Biochemist: What is the starting design, and how does it sit on its target?

The target is bacterial large ribosomal subunit protein bL21: MYAVVRLAGEQVFVKPDDIIEVPKLDVVEGSTIRCEDVLLFSDGKDVKVGRPLVDGVSVLAEVLEHGKARKVIVFKMKRRKNYRRKNGHRQGFTRLKIKEISA

The starting design is a 90-residue minibinder: SPEEEMRENLRFKITVFAYGIYEEGIDSPEQIENHARSFLKALEKAEYDLDEVEDVAREALEEMEDPIARRFFRALIRLVRERKAEESHQ

The two are predicted to dock like this:
């Protein structure tokens, strides 16, 4: 059993009990979210293909934590060519645990 | 273009379903065949154009190296052709 869902602008392949990371969502850690943007669903025998979305299928996920990518700093390489630092804000992420796929 | 986007979305769905076959540990020719039949039924229910399904599946097959996915694509292409032949005899 699996689904393909749209989360935070990405298409993600999910199964029950998966732990995934998606671009940061504005949700509270420890809360539960339900994704209804399902593109494809399979229960191992039957399959539903969306056009673009599948009706009657949703994915329940627990919000585990938010994180931030390390900051990357572009360091000038004038006289110290041996050092390069990258600082910058990488995309924040939300770690989710897939609880169930409800069909 | 809208046509290219629709075609890419179809390729994505075909390819991700083949990945789902791999993820479920399905590797027998008979099981792969049965999954291809179920996928085609789902595509027909969603009113996808079978000519485009065949074309996209053949393009995906040319780029695919995984043996399970290749077997699935070949099965799907064959089943689409059979379905189209049945339609033309009506």
């Amino acid at each position: 059993m699996y689904a393909v869902v749209r989360l935070a602008g990405e298409q993600v392949f999910v199964k029950p009990d998966d732990i995934i990371e998606v671009p940061k969502l504005d949700v509270v850690e420890g809360s539960t979210i339900r994704c209804e943007d399902v593109l494809l669903f399979s229960d191992g025998k039957d399959v539903k293909v969306g056009r673009p979305l599948v009706d009657g299928v949703s994915v329940l996920a627990e919000v585990l934590e938010h994180g931030k990518a390390r900051k990357v700093i572009v360091f000038k390489m004038k006289r110290r060519k041996n050092y390069r630092r990258k600082n910058g804000h990488r995309q924040g992420f939300t770690r989710l645990k897939i609880k169930e796929i409800s069909a | 273009s809208p046509e290219e986007e629709m075609r890419e979305n179809l390729r994505f769905k075909i390819t991700v379903f083949a990945y789902g076959i791999y993820e479920e540990g399905i590797d027998s020719p008979e099981q792969i065949e049965n999954h291809a039949r179920s996928f085609l039924k789902a595509l027909e229910k969603a009113e996808y154009d079978l000519d485009e399904v065949e074309d996209v599946a053949r393009e995906a097959l040319e780029e695919m190296e995984d043996p399970i996915a290749r077997r699935f694509f070949r099965a799907l292409i064959r089943l689409v052709r059979e379905r189209k032949a049945e339609e033309s005899h009506q």

Structural biologist: All structures and outcomes here are computed, so real binding may differ. The binder's first helix lays Phe12, Val16 and Phe17 against the target's strand residues Val4, Leu40 and Val47, while its Tyr19, Glu23 and Glu24 meet the target's Phe13, Lys15 and amino terminus. The second helix and following loop run along the target from Lys45 to Arg51. Each variant is compared with the parent, the best design so far.

Biochemist: How would you rate valine in place of the binder's Tyr22?

Structural biologist: Very harmful to predicted binding. Tyr22, in the first helix, has no persistent contact with the target, yet the variant cannot be placed reliably. Contacts don't explain this; perhaps the ring supports the binder's own fold.

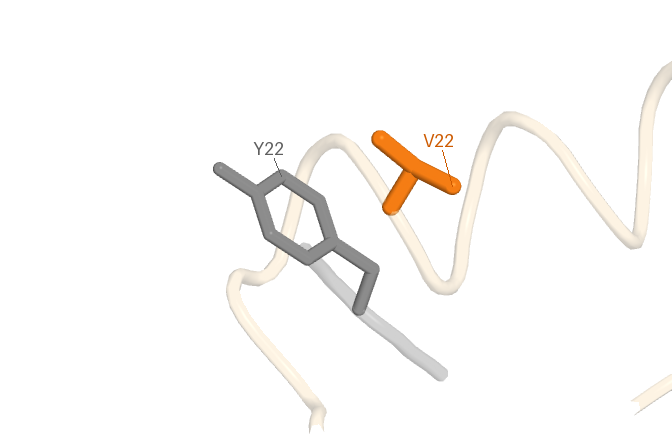
Valine in place of Tyr22, with no target residue near enough to draw; close-ups show old side chains gray, new ones orange and target residues blue. The close-ups each come from a single predicted structure, whose polar contacts are dashed; the text goes by what most predictions agree on, which may be fewer bonds.

Biochemist: Does leucine in place of Val16 undermine what the parent does well?

Structural biologist: Yes, severely, in the prediction. Val16 rests against the target's Val4, and with leucine no dependable binding arrangement emerges. Both are hydrophobic, so the trouble is probably size or shape.

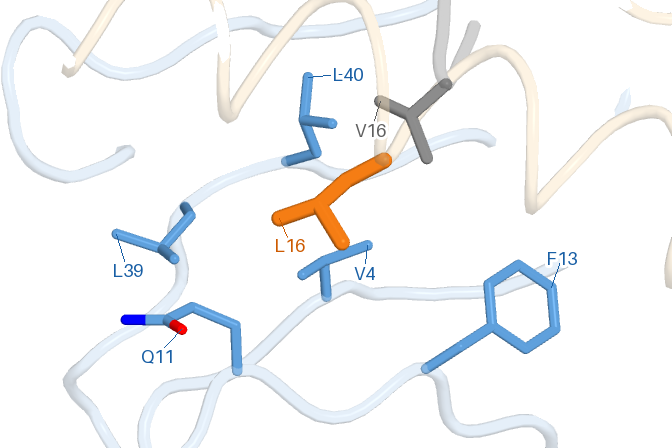
Leucine in place of Val16, with target Val4, Gln11, Phe13, Leu39 and Leu40.

Biochemist: Does leucine in place of Glu24 weaken binding?

Structural biologist: Yes, it is predicted to, by a lot. Glu24 hydrogen-bonds to the backbone of the target's Met1 and lies against its Tyr2. Leucine's side chain cannot make that bond, which may be why the complex becomes uncertain.

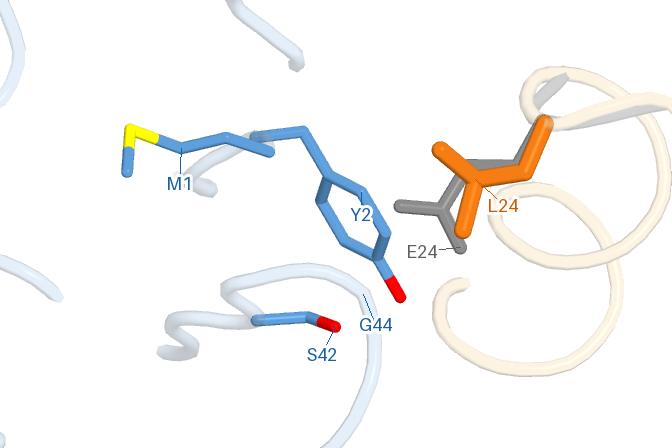
Leucine in place of Glu24, overlaid on the parent's pose, with target Met1, Tyr2, Ser42 and Gly44.

Biochemist: What is your rating of serine in place of Phe12?

Structural biologist: Most likely very harmful to modelled binding. Phe12 covers the target's Val4 and Gln11. Small, polar serine presumably leaves that patch bare, and the binder finds no convincing position.

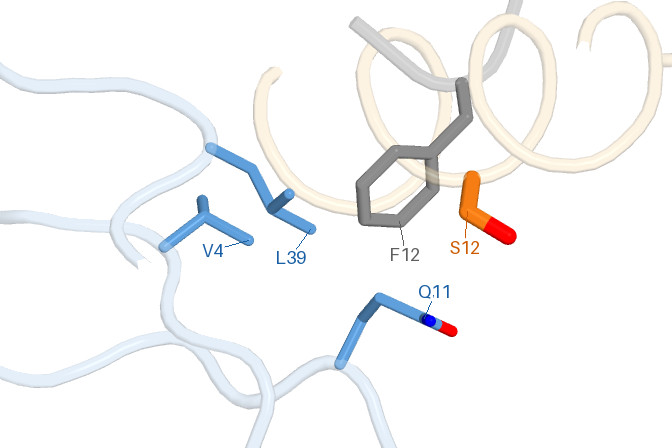
Serine in place of Phe12, with target Val4, Gln11 and Leu39.

Biochemist: Does tryptophan in place of the binder's Glu47 undercut the parent?

Structural biologist: Yes, the predicted setback is large. This loop residue hydrogen-bonds through its backbone to the target's Arg51, and the variant has no trustworthy placement. Tryptophan has the same backbone groups, so that contact alone is no explanation. Added bulk or lost negative charge near the arginine might matter.

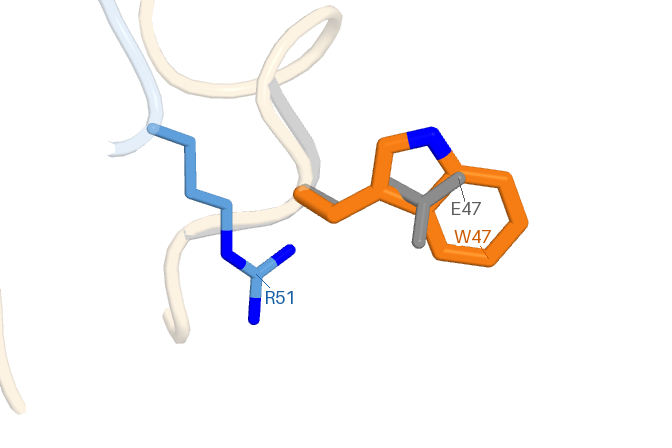
Tryptophan in place of Glu47, overlaid on the parent's pose, with target Arg51.

Biochemist: Is binding weaker with proline in place of Glu24?

Structural biologist: Yes, far weaker, by prediction, and the binder's position is unresolved. Like leucine, proline lacks the carboxylate that reaches the backbone of the target's Met1. It may also distort the first helix.

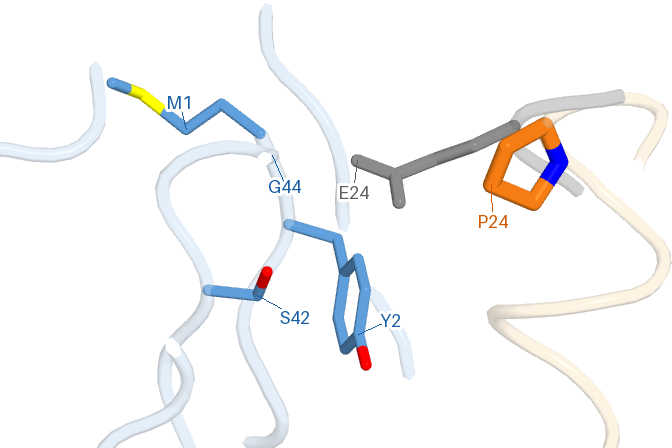
Proline in place of Glu24, with target Met1, Tyr2, Ser42 and Gly44.

Biochemist: How does tryptophan in place of Phe12 rate?

Structural biologist: Strongly harmful, the prediction suggests. Phenylalanine's fit over the target's Val4 and Gln11 gives way to an ill-defined complex. With serine also faring poorly, I infer that the site needs a particular size, and a larger ring is no substitute.

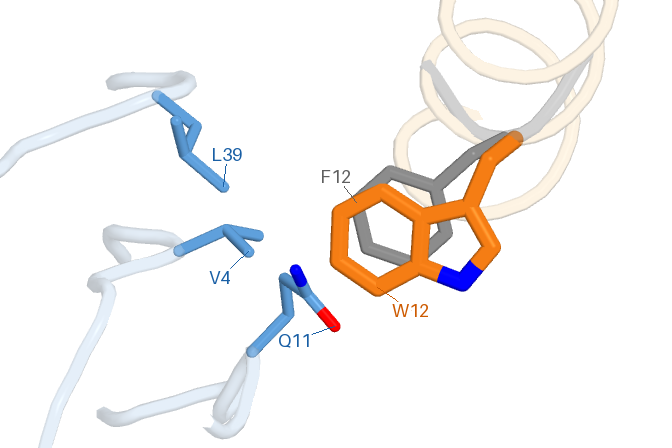
Tryptophan in place of Phe12, overlaid on the parent's pose, with target Val4, Gln11 and Leu39.

Biochemist: Does tryptophan in place of Tyr19 undermine the parent's hold?

Structural biologist: Yes, it is expected to do so badly. Tyr19, in the first helix, leans on the target's Phe13, whereas the variant settles into no reliable arrangement. The wider indole may not suit that ring-to-ring contact.

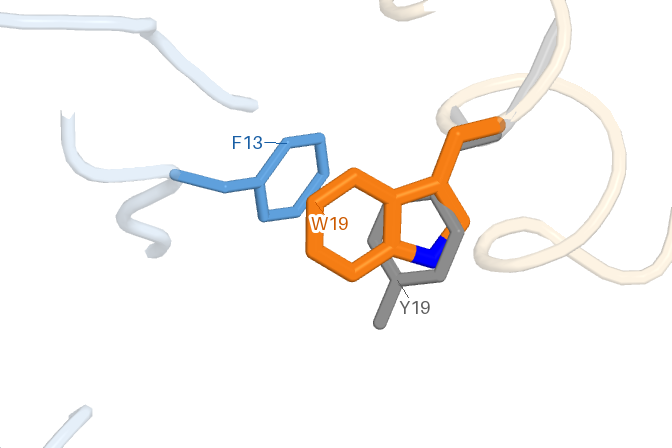
Tryptophan in place of Tyr19, with target Phe13.

Biochemist: Does glutamine in place of His35 weaken binding?

Structural biologist: No, it greatly strengthens predicted binding. His35, in the second helix, only grazes the target's Gly44, while glutamine hydrogen-bonds to that residue's backbone. Glycine offers no side chain to grip, so a flexible amide reaching the main chain plausibly suits this loop. The binder's Phe39 loses contact with the target's Val47, but the variant still becomes the parent.

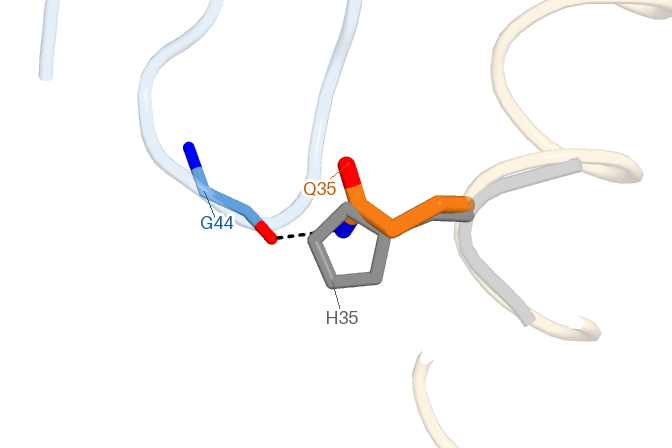
Glutamine in place of His35, with target Gly44.

Biochemist: How would you rate phenylalanine in place of Glu5?

Structural biologist: Beneficial to predicted binding, most likely, though less dramatically. Neither residue holds a lasting target contact from this spot early in the first helix, so the contacts leave the gain unexplained. Phe5 joins Gln35 in the new parent.

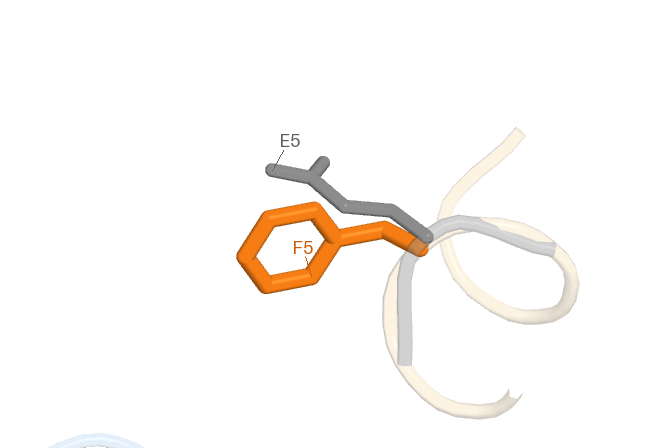
Phenylalanine in place of Glu5, with no target residue near enough to draw.

Biochemist: Does isoleucine in place of Phe12 erode what this parent does well?

Structural biologist: Yes, heavily, as modelled. Isoleucine keeps the contact with the target's Gln11 but loses Val4. The binder's Lys13 now nestles against the target's Gly50, while its Glu23 loses a salt bridge to the target's Lys15. Hydrophobicity alone seems insufficient: phenylalanine apparently spans the patch better.

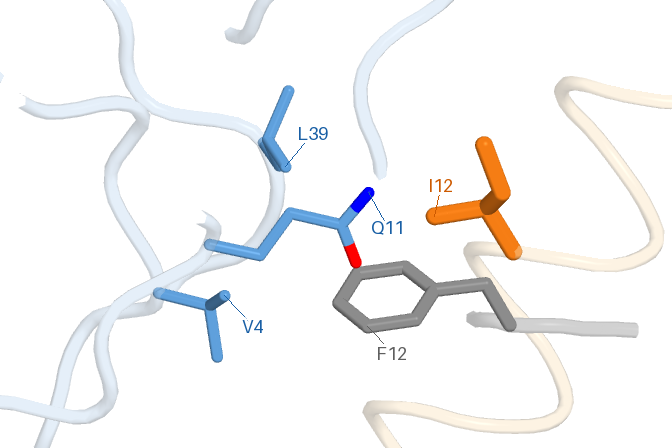
Isoleucine in place of Phe12, with target Val4, Gln11 and Leu39.

Biochemist: On this parent, does leucine in place of Val16 weaken binding?

Structural biologist: Yes, the computed loss is again large. This time the contacts are readable. Leucine keeps the target's Val4 and adds Leu39, and the binder's Leu43 meets the target's Val49. But binder Phe12 comes off Val4, and Glu23 loses its salt bridge. The longer side chain seems to gain contact at its neighbors' expense.

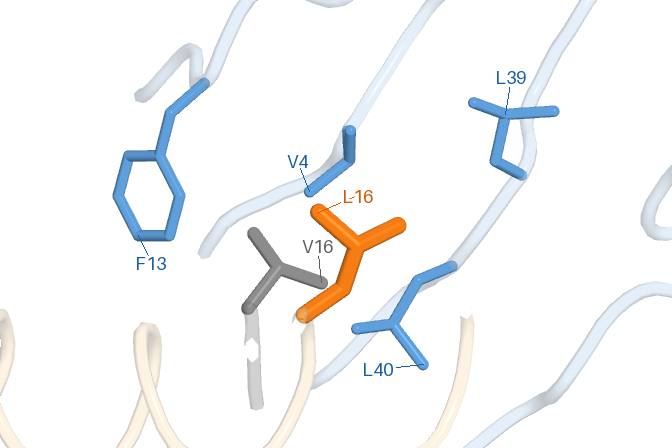
Leucine in place of Val16, with target Val4, Phe13, Leu39 and Leu40.

Biochemist: And your rating of tryptophan in place of Phe12, with Phe5 and Gln35 present?

Structural biologist: Very harmful again, by prediction. The parent's ring sits on the target's Val4 and Gln11, but the variant cannot be positioned with confidence. The gains elsewhere do not appear to offset the bulkier ring.

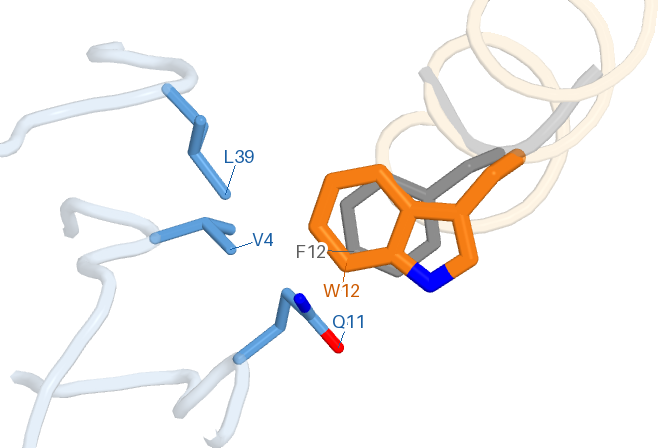
Tryptophan in place of Phe12, overlaid on the parent's pose, with target Val4, Gln11 and Leu39.

Biochemist: Does isoleucine in place of Ala42 undermine the parent?

Structural biologist: Yes, to a large degree in the prediction. Ala42, in the second helix, tucks against the target's Val47 and Val49. No credible complex emerges with isoleucine, whose branched side chain probably crowds this close approach.

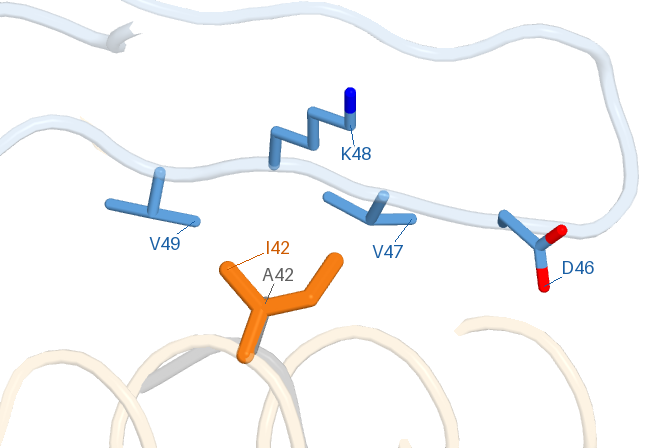
Isoleucine in place of Ala42, overlaid on the parent's pose, with target Asp46, Val47, Lys48 and Val49.

Biochemist: Does glycine in place of Ala42 weaken binding?

Structural biologist: Yes, predicted binding falls sharply. Glycine only skims the target valines that alanine's methyl presses on. New contacts, from binder Lys13 to target Gly50 and binder Leu43 to target Val49, do not compensate. Glycine may also loosen the helix. Given the isoleucine result, a methyl looks like the size this spot accommodates.

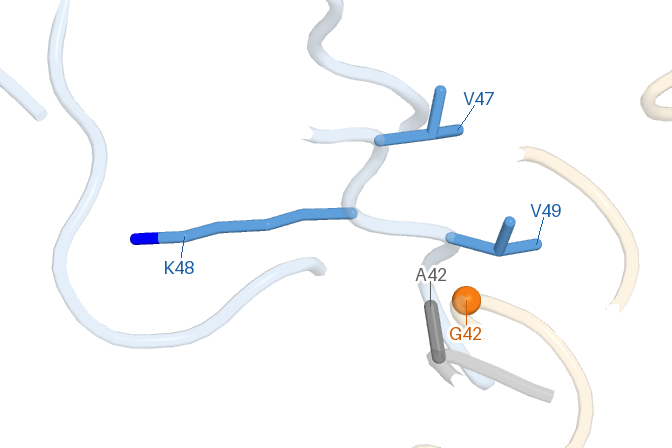
Glycine in place of Ala42, with target Val47, Lys48 and Val49.

Biochemist: How does proline in place of Glu24 rate on this parent?

Structural biologist: Very harmful to expected binding, as before. Glutamate's contacts with the target's Met1 and Tyr2 give way to an uncertain placement. The missing carboxylate is the likely common thread with leucine.

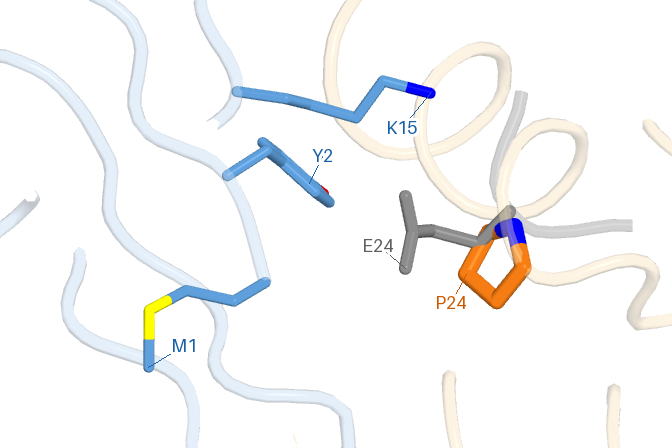
Proline in place of Glu24, overlaid on the parent's pose, with target Met1, Tyr2 and Lys15.

Biochemist: Which design comes out best overall?

Structural biologist: The one with glutamine in place of His35 and phenylalanine in place of Glu5. It is predicted to bind far better than the start, with a confidently modelled interface.

Its sequence is: SPEEFMRENLRFKITVFAYGIYEEGIDSPEQIENQARSFLKALEKAEYDLDEVEDVAREALEEMEDPIARRFFRALIRLVRERKAEESHQ

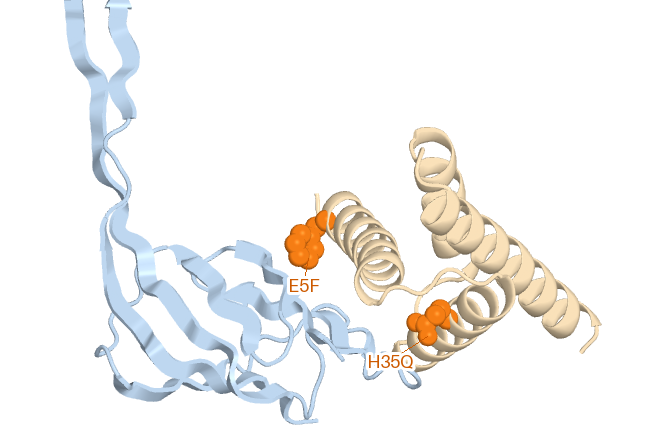
The final complex, with the target pale blue, the binder pale orange and side chains that differ from the start as orange spheres.

Biochemist: So what does this target want from a binder?

Structural biologist: The predictions favor closely sized hydrophobic side chains over the target's strands: phenylalanine at binder position 12 and valine at 16 against Val4, tyrosine at 19 against Phe13, and alanine at 42 against Val47 and Val49. Around these, they favor polar groups that reach the target's backbone, namely glutamate at 24 for Met1 and glutamine at 35 for Gly44. The binder's Lys13, Phe17, Glu23, Ser38, Phe39 and Tyr48 also carry the interface, as does Met6 against target Arg51 in the final design, though none is tested by substitution.

They also favor keeping the binder's Tyr22 and Glu47 and adopting Phe5, for reasons the contacts leave open. What they disfavor is extra bulk at binder positions 12, 16, 19, 42 and 47, smaller side chains at 12 and 42, and leucine or proline at 24.